Variants of a nanobody designed against ribosome-binding factor A

Target, bacterial ribosome-binding factor A: MMQYRADRLAHELRNEISYIIARELKDPRVGFATITTARVSPDLRHARVFVSVFGPSEQQKETLAALNRAVGFIRRQLSGRLKLRHCPELQFAFDDSIERGAKMDELLAEVNQEQKAADSAATESDSES

Starting nanobody (VHH): EVQLVESGGGVVQPGGSLRLSCAASGFTFETYVMSWVRQAPGKGPEWVSAINGDGGIIYYADSVKGRFTISRDNSKNTLYLQMNSLRPEDTALYYCAKPAGNYGRGLFYISSQGTLVTVSS

This is the structural model for those sequences.
């Protein structure tokens, strides 16, 4: 029962956070974030929320930082939407899992190199390292 | 099982139009950022467009801005790319892509097939 409750809350958090970041959080830096999964502690007090972010690495870092700065706002929205007495503490982290994608890594490597070169030519960001 | 099936490619004259479709299954489509990637013969892949889950935030590569329109129908689990004013340099194999993981570069899942667009007079 307790493990089922944590798993069910994790699914609810993933779904509701996805809608909150798309509709309620007015920060364009989170617009290309996908919530892929969540893990909730057995006591339901803590949750890690995993994200995948479209874009160059500097934009991905800014997106993650923006999400973690917005935890208070997101928790307030979750409490209202899920009628939680105690909303878990949230921490957003990049999803490091590797999923099968036919040619994807090879294709993305070439695209990312062109985008990284363009970013370096336009501004500072990763141009020197 | 995640599946992405592209369709709608074909042969068209310069200035013509095509609408690509990508039927998705095996995941909660409406919560995923989706994108189109193309690969022309003898060239590296190019990131064409991306759209967030509710369709409110969209990206286009400079090479296609003003000519292509990405959209999605979450009730049909389908991603679209309306391609207008097509040019010979748009000739490519087009894939739709779904986020898979995040090793700093945004790992994505695609199918092995894609849909071929050929623009020639």
């Amino acid at each position: 029962m307790m493990q089922y409750r944590a798993d069910r809350l994790a699914h609810e958090l993933r779904n509701e956070i996805s809608y909150i970041i798309a509709r309620e959080l007015k920060d364009p830096r989170v617009g290309f974030a996908t919530i892929t999964t969540a893990r909730v502690s057995p006591d339901l007090r803590h949750a890690r929320v995993f994200v995948s972010v479209f874009g160059p690495s500097e934009q991905q870092k800014e997106t993650l930082a923006a999400l973690n700065r917005a935890v208070g706002f997101i928790r307030r929205q979750l409490s209202g939407r899920l009628k939680l007495r105690h909303c878990p503490e949230l921490q957003f982290a990049f999803d490091d899992s590797i999923e099968r994608g036919a040619k994807m890594d090879e294709l993305l490597a070439e695209v990312n190199q062109e985008q990284k070169a363009a970013d370096s030519a336009a501004t500072e960001s990763d141009s020197e390292s | 099982e995640v599946q992405l099936v592209e369709s709608g490619g074909g042969v068209v004259q310069p200035g013509g139009s095509l609408r690509l479709s990508c039927a998705a299954s095996g995941f909660t489509f409406e919560t995923y950022v989706m994108s189109w990637v193309r690969q022309a013969p003898g060239k590296g892949p190019e990131w064409v467009s991306a759209i967030n889950g509710d369709g409110g935030i969209i990206y286009y590569a400079d090479s296609v801005k003003g000519r292509f329109t990405i959209s999605r129908d979450n009730s049909k689990n389908t991603l679209y790319l309306q391609m207008n004013s097509l040019r010979p340099e748009d000739t490519a194999l087009y894939y739709c892509a779904k986020p898979a993981g995040n090793y700093g570069r945004g790992l994505f899942y695609i199918s092995s097939q894609g849909t071929l667009v050929t623009v020639s007079s």

Every structure and binding outcome below is a prediction drawn from a modelled interface, and none is measured.

(1) The starting design, numbered sequentially along its chain, serves as the current lead. The first candidate changes Y to R at position 32 and A to G at position 50. Binder Y32 rests against target T34, and binder A50 against target F32 and F54. The computed result is much weaker binding. No reliable pose emerges, so new contacts cannot be assigned. Losing the ring at 32 or the methyl at 50 could loosen the packing, but their effects cannot be separated.

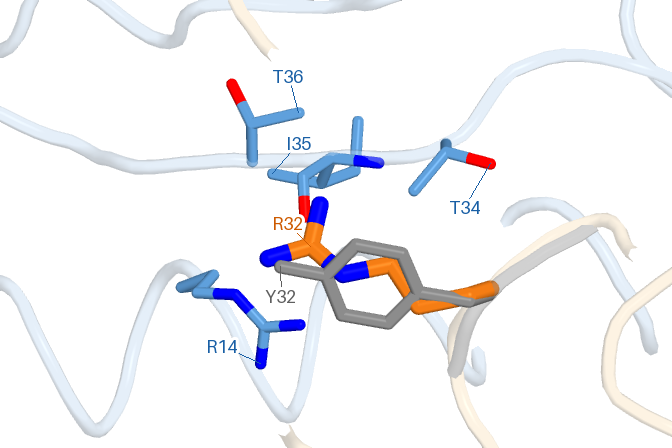
Y to R at position 32, superposed near target R14, T34 and T36, with the old side chain gray, the new one orange and target residues blue. Throughout, dashed lines are the polar contacts of just the one model drawn; the text goes by what most predictions agree on, which may be fewer bonds.

(2) This candidate changes Y to I at position 32 and N to Q at position 102. Binder Y32 contacts target T34, while binder N102 only grazes target D95, D96 and S97. The pair greatly weakens predicted affinity, and the binder's placement becomes uncertain. Branched isoleucine may be a poor substitute for a flat ring, or the longer glutamine may crowd the target loop.

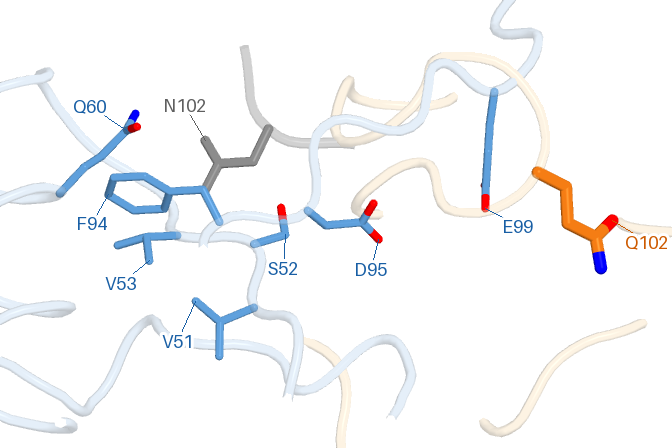
N to Q at position 102, superposed near target S52, F94, D95 and E99.

(3) The change is T to N at position 31, where the threonine hydrogen-bonds to target R14 and lies against target S18, both in a helix. Predicted binding after this change is sharply reduced. The model offers no dependable contacts for the asparagine. Although also polar, its amide reaches farther than the threonine hydroxyl and probably fits this helical surface less well.

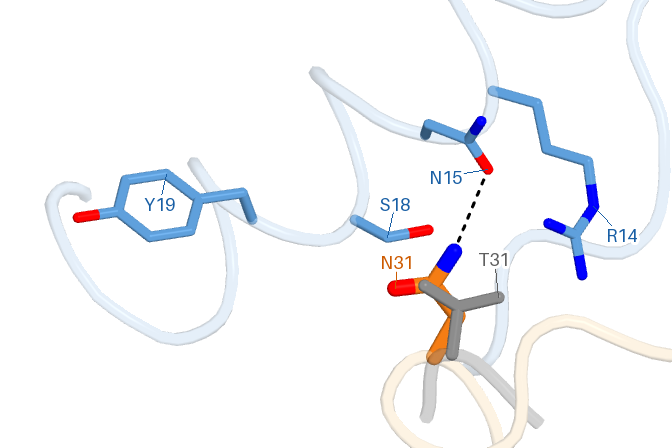
T to N at position 31, with target R14, N15, S18 and Y19.

(4) Y to F at position 32 is paired with N to E at position 52. The tyrosine sits on target T34, and the asparagine brushes target G31 and F32. What the pair does, in the prediction, is reduce binding severely. The complex is too uncertain to read. Phenylalanine keeps the ring but drops the hydroxyl, while glutamate brings a charge near a largely nonpolar loop, so either could be responsible.

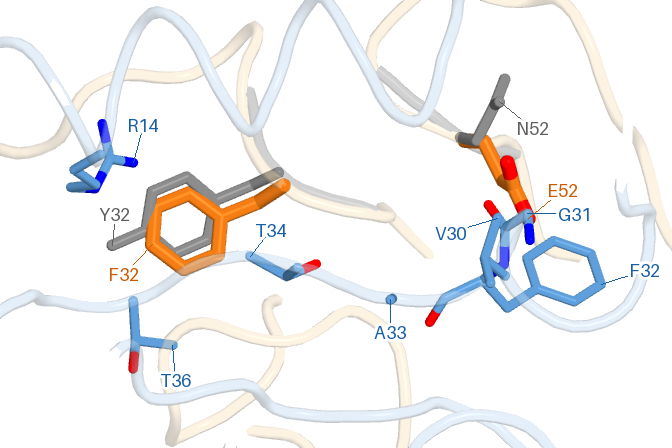
Y to F at position 32 and N to E at position 52, superposed near target R14, G31, F32 and T34.

(5) This candidate changes Y to L at position 59, whose ring lies against target F32 and F54. Much weaker binding is computed, with no trustworthy placement for the leucine. Hydrophobicity alone seems insufficient here, perhaps because the target's phenylalanines pack better against a broad aromatic face.

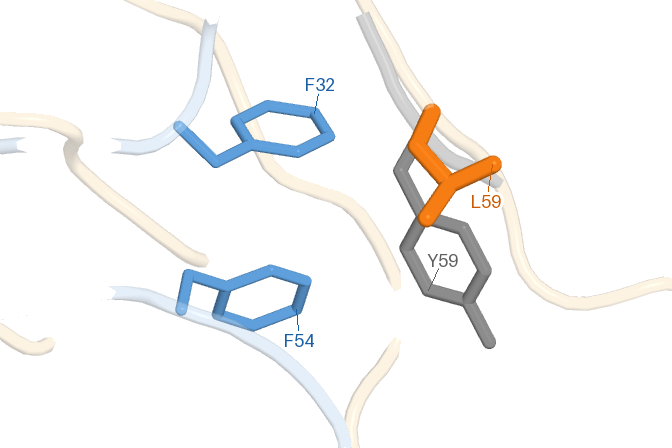
Y to L at position 59, superposed near target F32 and F54.

(6) The changes are P to D at position 99 and N to F at position 102. The proline meets target T34, and the asparagine lightly touches target D95, D96 and S97. Together they weaken predicted affinity by a wide margin and leave the pose unresolved. Aspartate replaces a rigid, nonpolar ring with a charge, and phenylalanine adds bulk beside a polar loop. Either might disturb the binder's third antigen-binding loop.

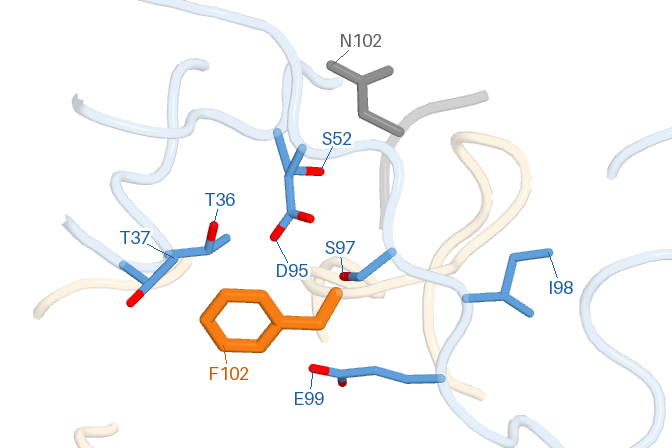
N to F at position 102, superposed near target T36, S52, D95 and S97.

(7) Y to E at position 32 is made alone, replacing the ring that contacts target T34. Modelled binding after the change is greatly reduced, and the glutamate cannot be placed with confidence. This candidate isolates position 32 as sensitive in its own right. A flexible, charged side chain plausibly cannot supply the packing surface of tyrosine.

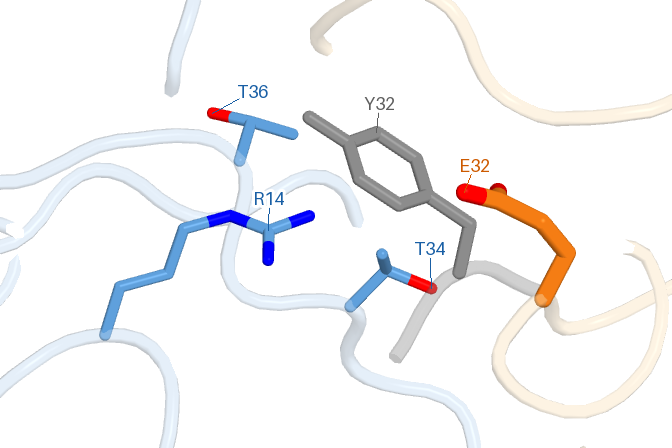
Y to E at position 32, with target R14, T34 and T36.

(8) The change is G to N at position 101, where the glycine makes only marginal contact with target S52, D95 and S97. Its predicted effect is a large loss of binding. No credible pose results, and the faint original contacts do not explain the loss. Glycine may permit a loop shape or a close approach that a side chain obstructs.

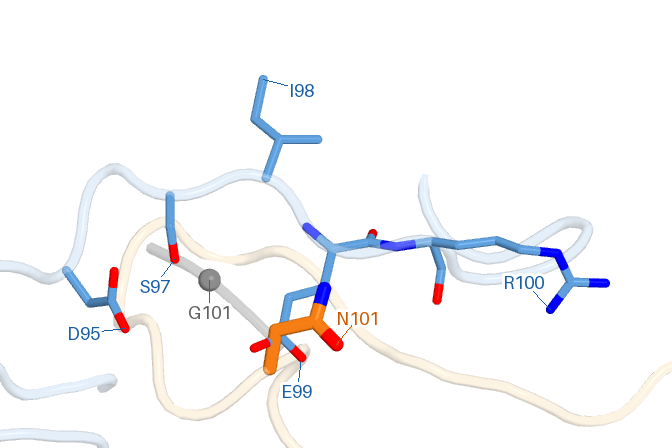
G to N at position 101, superposed near target D95, S97 and E99.

(9) This candidate changes V to A at position 33. The valine side chain presses on target F32, and its backbone hydrogen-bonds to target T34. Computed binding is far weaker, and the new geometry is uncertain. Alanine can in principle make the same backbone bond, so the likelier cause is the loss of nonpolar bulk against target F32.

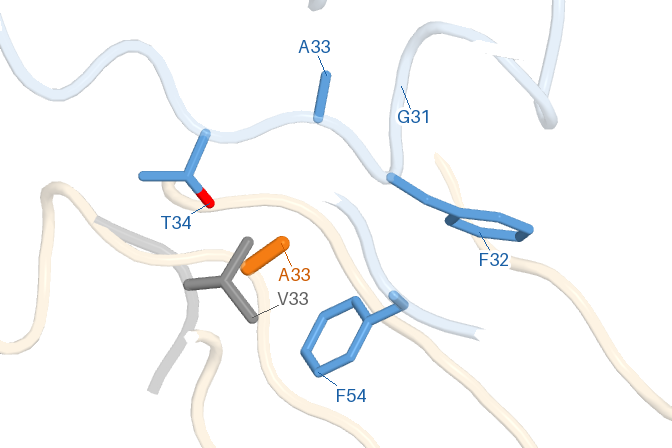
V to A at position 33, with target F32, A33, T34 and F54.

(10) Y to H at position 32 accompanies A to Y at position 100. The original residues contact target T34 and E99, respectively. The pair weakens predicted affinity, though less than the earlier candidates that alter position 32. Neither new side chain has a reliable position. Histidine may preserve some ring packing, or the added tyrosine may partly compensate, but neither change is tested alone.

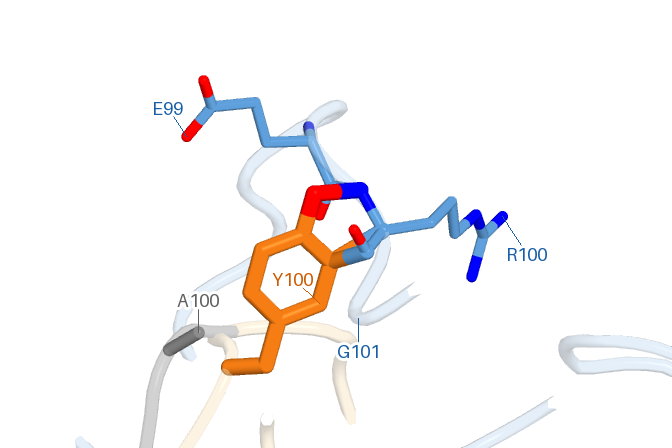
A to Y at position 100, with target E99, R100 and G101.

(11) The change is T to S at position 31, the residue that hydrogen-bonds to target R14 and leans on target S18. Predicted binding after this change is reduced, though less severely than with asparagine. The pose is again unsettled. Serine keeps a hydroxyl at the same reach but lacks the methyl, which suggests that both parts of threonine contribute.

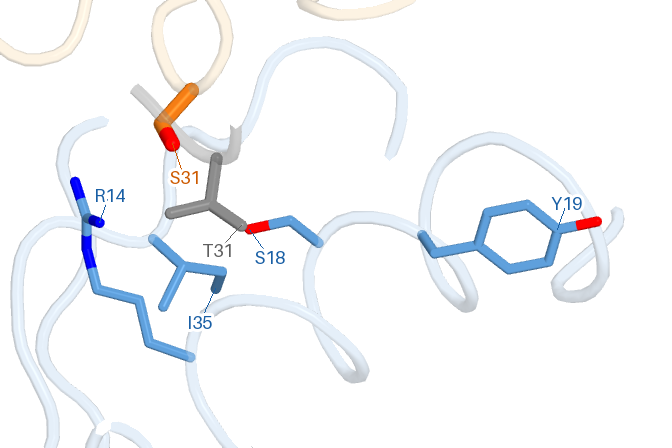
T to S at position 31, with target R14, S18 and Y19.

(12) This candidate changes Y to I at position 59, replacing the ring that meets target F32 and F54. What it does is lower predicted binding steeply, leaving no interpretable contacts. Isoleucine and leucine fare alike despite their different branching, consistent with a need for the reach or flat surface of tyrosine. The starting design remains the current lead.

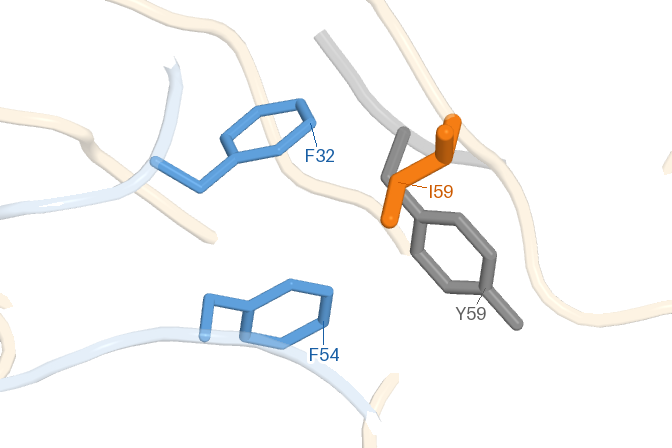
Y to I at position 59, with target F32 and F54.

(13) The changes are G to Q at position 53 and I to S at position 57. The glycine has no persistent target contact, and the isoleucine lies against target G31 and F32. Tighter binding is computed, and the candidate becomes the current lead with both changes. Binder Q53 hydrogen-bonds to the backbone of target A33, while binder S57 keeps the contacts of the isoleucine. The pose shifts: binder N52 gains a hydrogen bond to the backbone of target G31, binder Y103 meets target V53 and F54, and binder A50 leaves target F32. The added hydrogen bonds may explain the gain, although neither change can be credited alone.

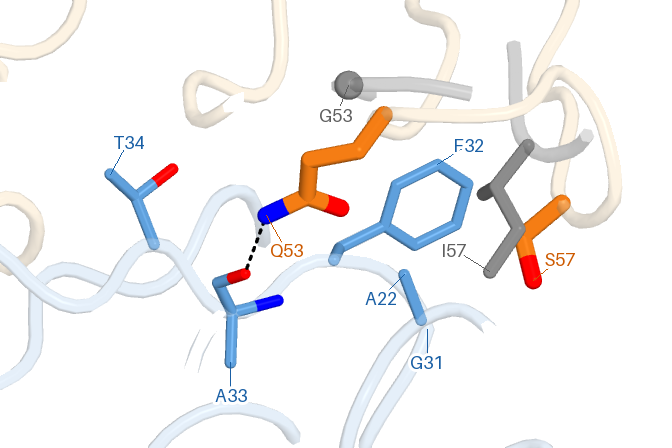
G to Q at position 53 and I to S at position 57, with target A22, G31, F32 and A33.

(14) D to N at position 54 is made on the current lead, in which the aspartate skims target A22 and R23. The change improves predicted affinity and is carried forward. The pose shifts, and binder N54 hydrogen-bonds to the backbone of target A22. The likely reason is that an amide can donate a hydrogen bond to a backbone carbonyl, which a charged aspartate cannot. Having a target arginine nearby evidently does not make an acid the preferred residue.

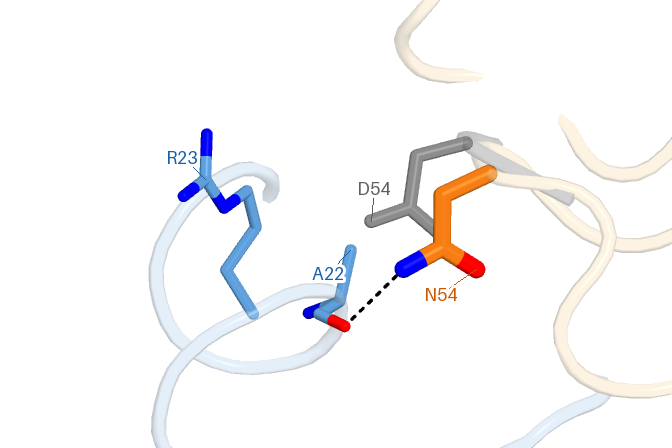
D to N at position 54, with target A22 and R23.

(15) The change is T to I at position 28, where the threonine makes no consistent contact with the target. Predicted binding after this change is improved, and the candidate becomes the current lead. The pose adjusts, with binder I28 just reaching target N15 and Y19. Such light contacts do not fully explain the gain, though extra nonpolar surface near the target tyrosine may help.

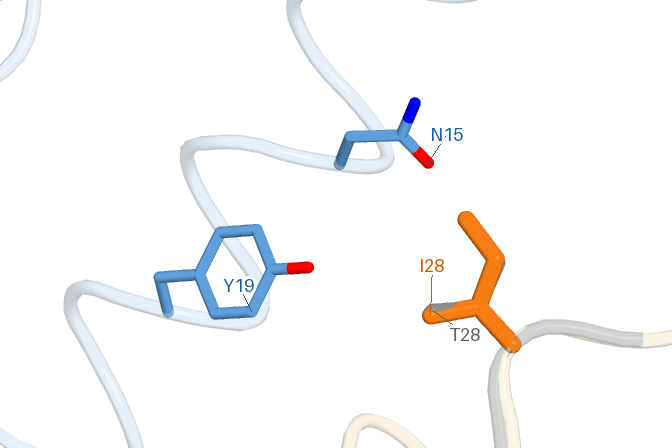
T to I at position 28, superposed near target N15 and Y19.

The best design overall is candidate 15, which is predicted to bind far better than the start and has a confidently modelled interface. It carries T to I at position 28, G to Q at position 53, D to N at position 54 and I to S at position 57.

Final nanobody: EVQLVESGGGVVQPGGSLRLSCAASGFIFETYVMSWVRQAPGKGPEWVSAINQNGGSIYYADSVKGRFTISRDNSKNTLYLQMNSLRPEDTALYYCAKPAGNYGRGLFYISSQGTLVTVSS

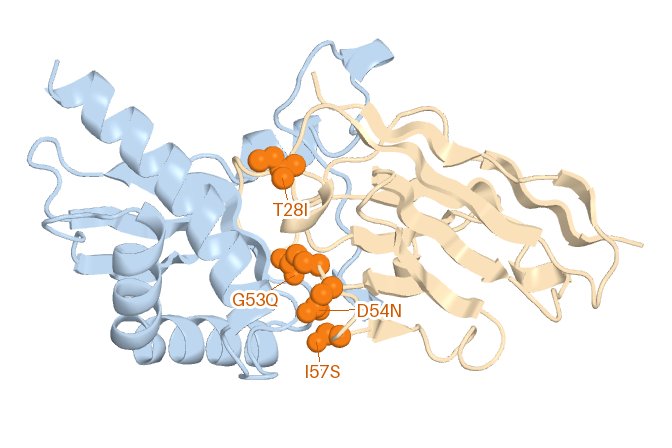
The whole final complex, with the target pale blue, the binder pale orange and the side chains that differ from the start as orange spheres.

Against this target, the predictions favor a binder that covers target F32, T34 and F54 with closely fitting nonpolar and aromatic side chains. Binder V33 and Y59 meet target F32, binder W47, A50 and Y59 meet target F54, and binder Y32 and P99 meet target T34. Single changes support tyrosine at 32 and 59 and valine at 33, whereas the evidence for the others comes from contacts or paired changes. Along the target helix, threonine is favored at binder position 31, where it bonds to target R14 and fits against target S18 and Y19. Binder E30, which is never varied, adds a hydrogen bond to target Y19 and a salt bridge to target R23.

Around this core, the predictions favor neutral amides at binder positions 52 to 54 that hydrogen-bond to the target backbone, together with isoleucine at 28. Serine is accommodated at 57 alongside glutamine at 53. They disfavor leucine or isoleucine at 59, glutamate at 32, alanine at 33, asparagine or serine at 31, and asparagine in place of the glycine at 101.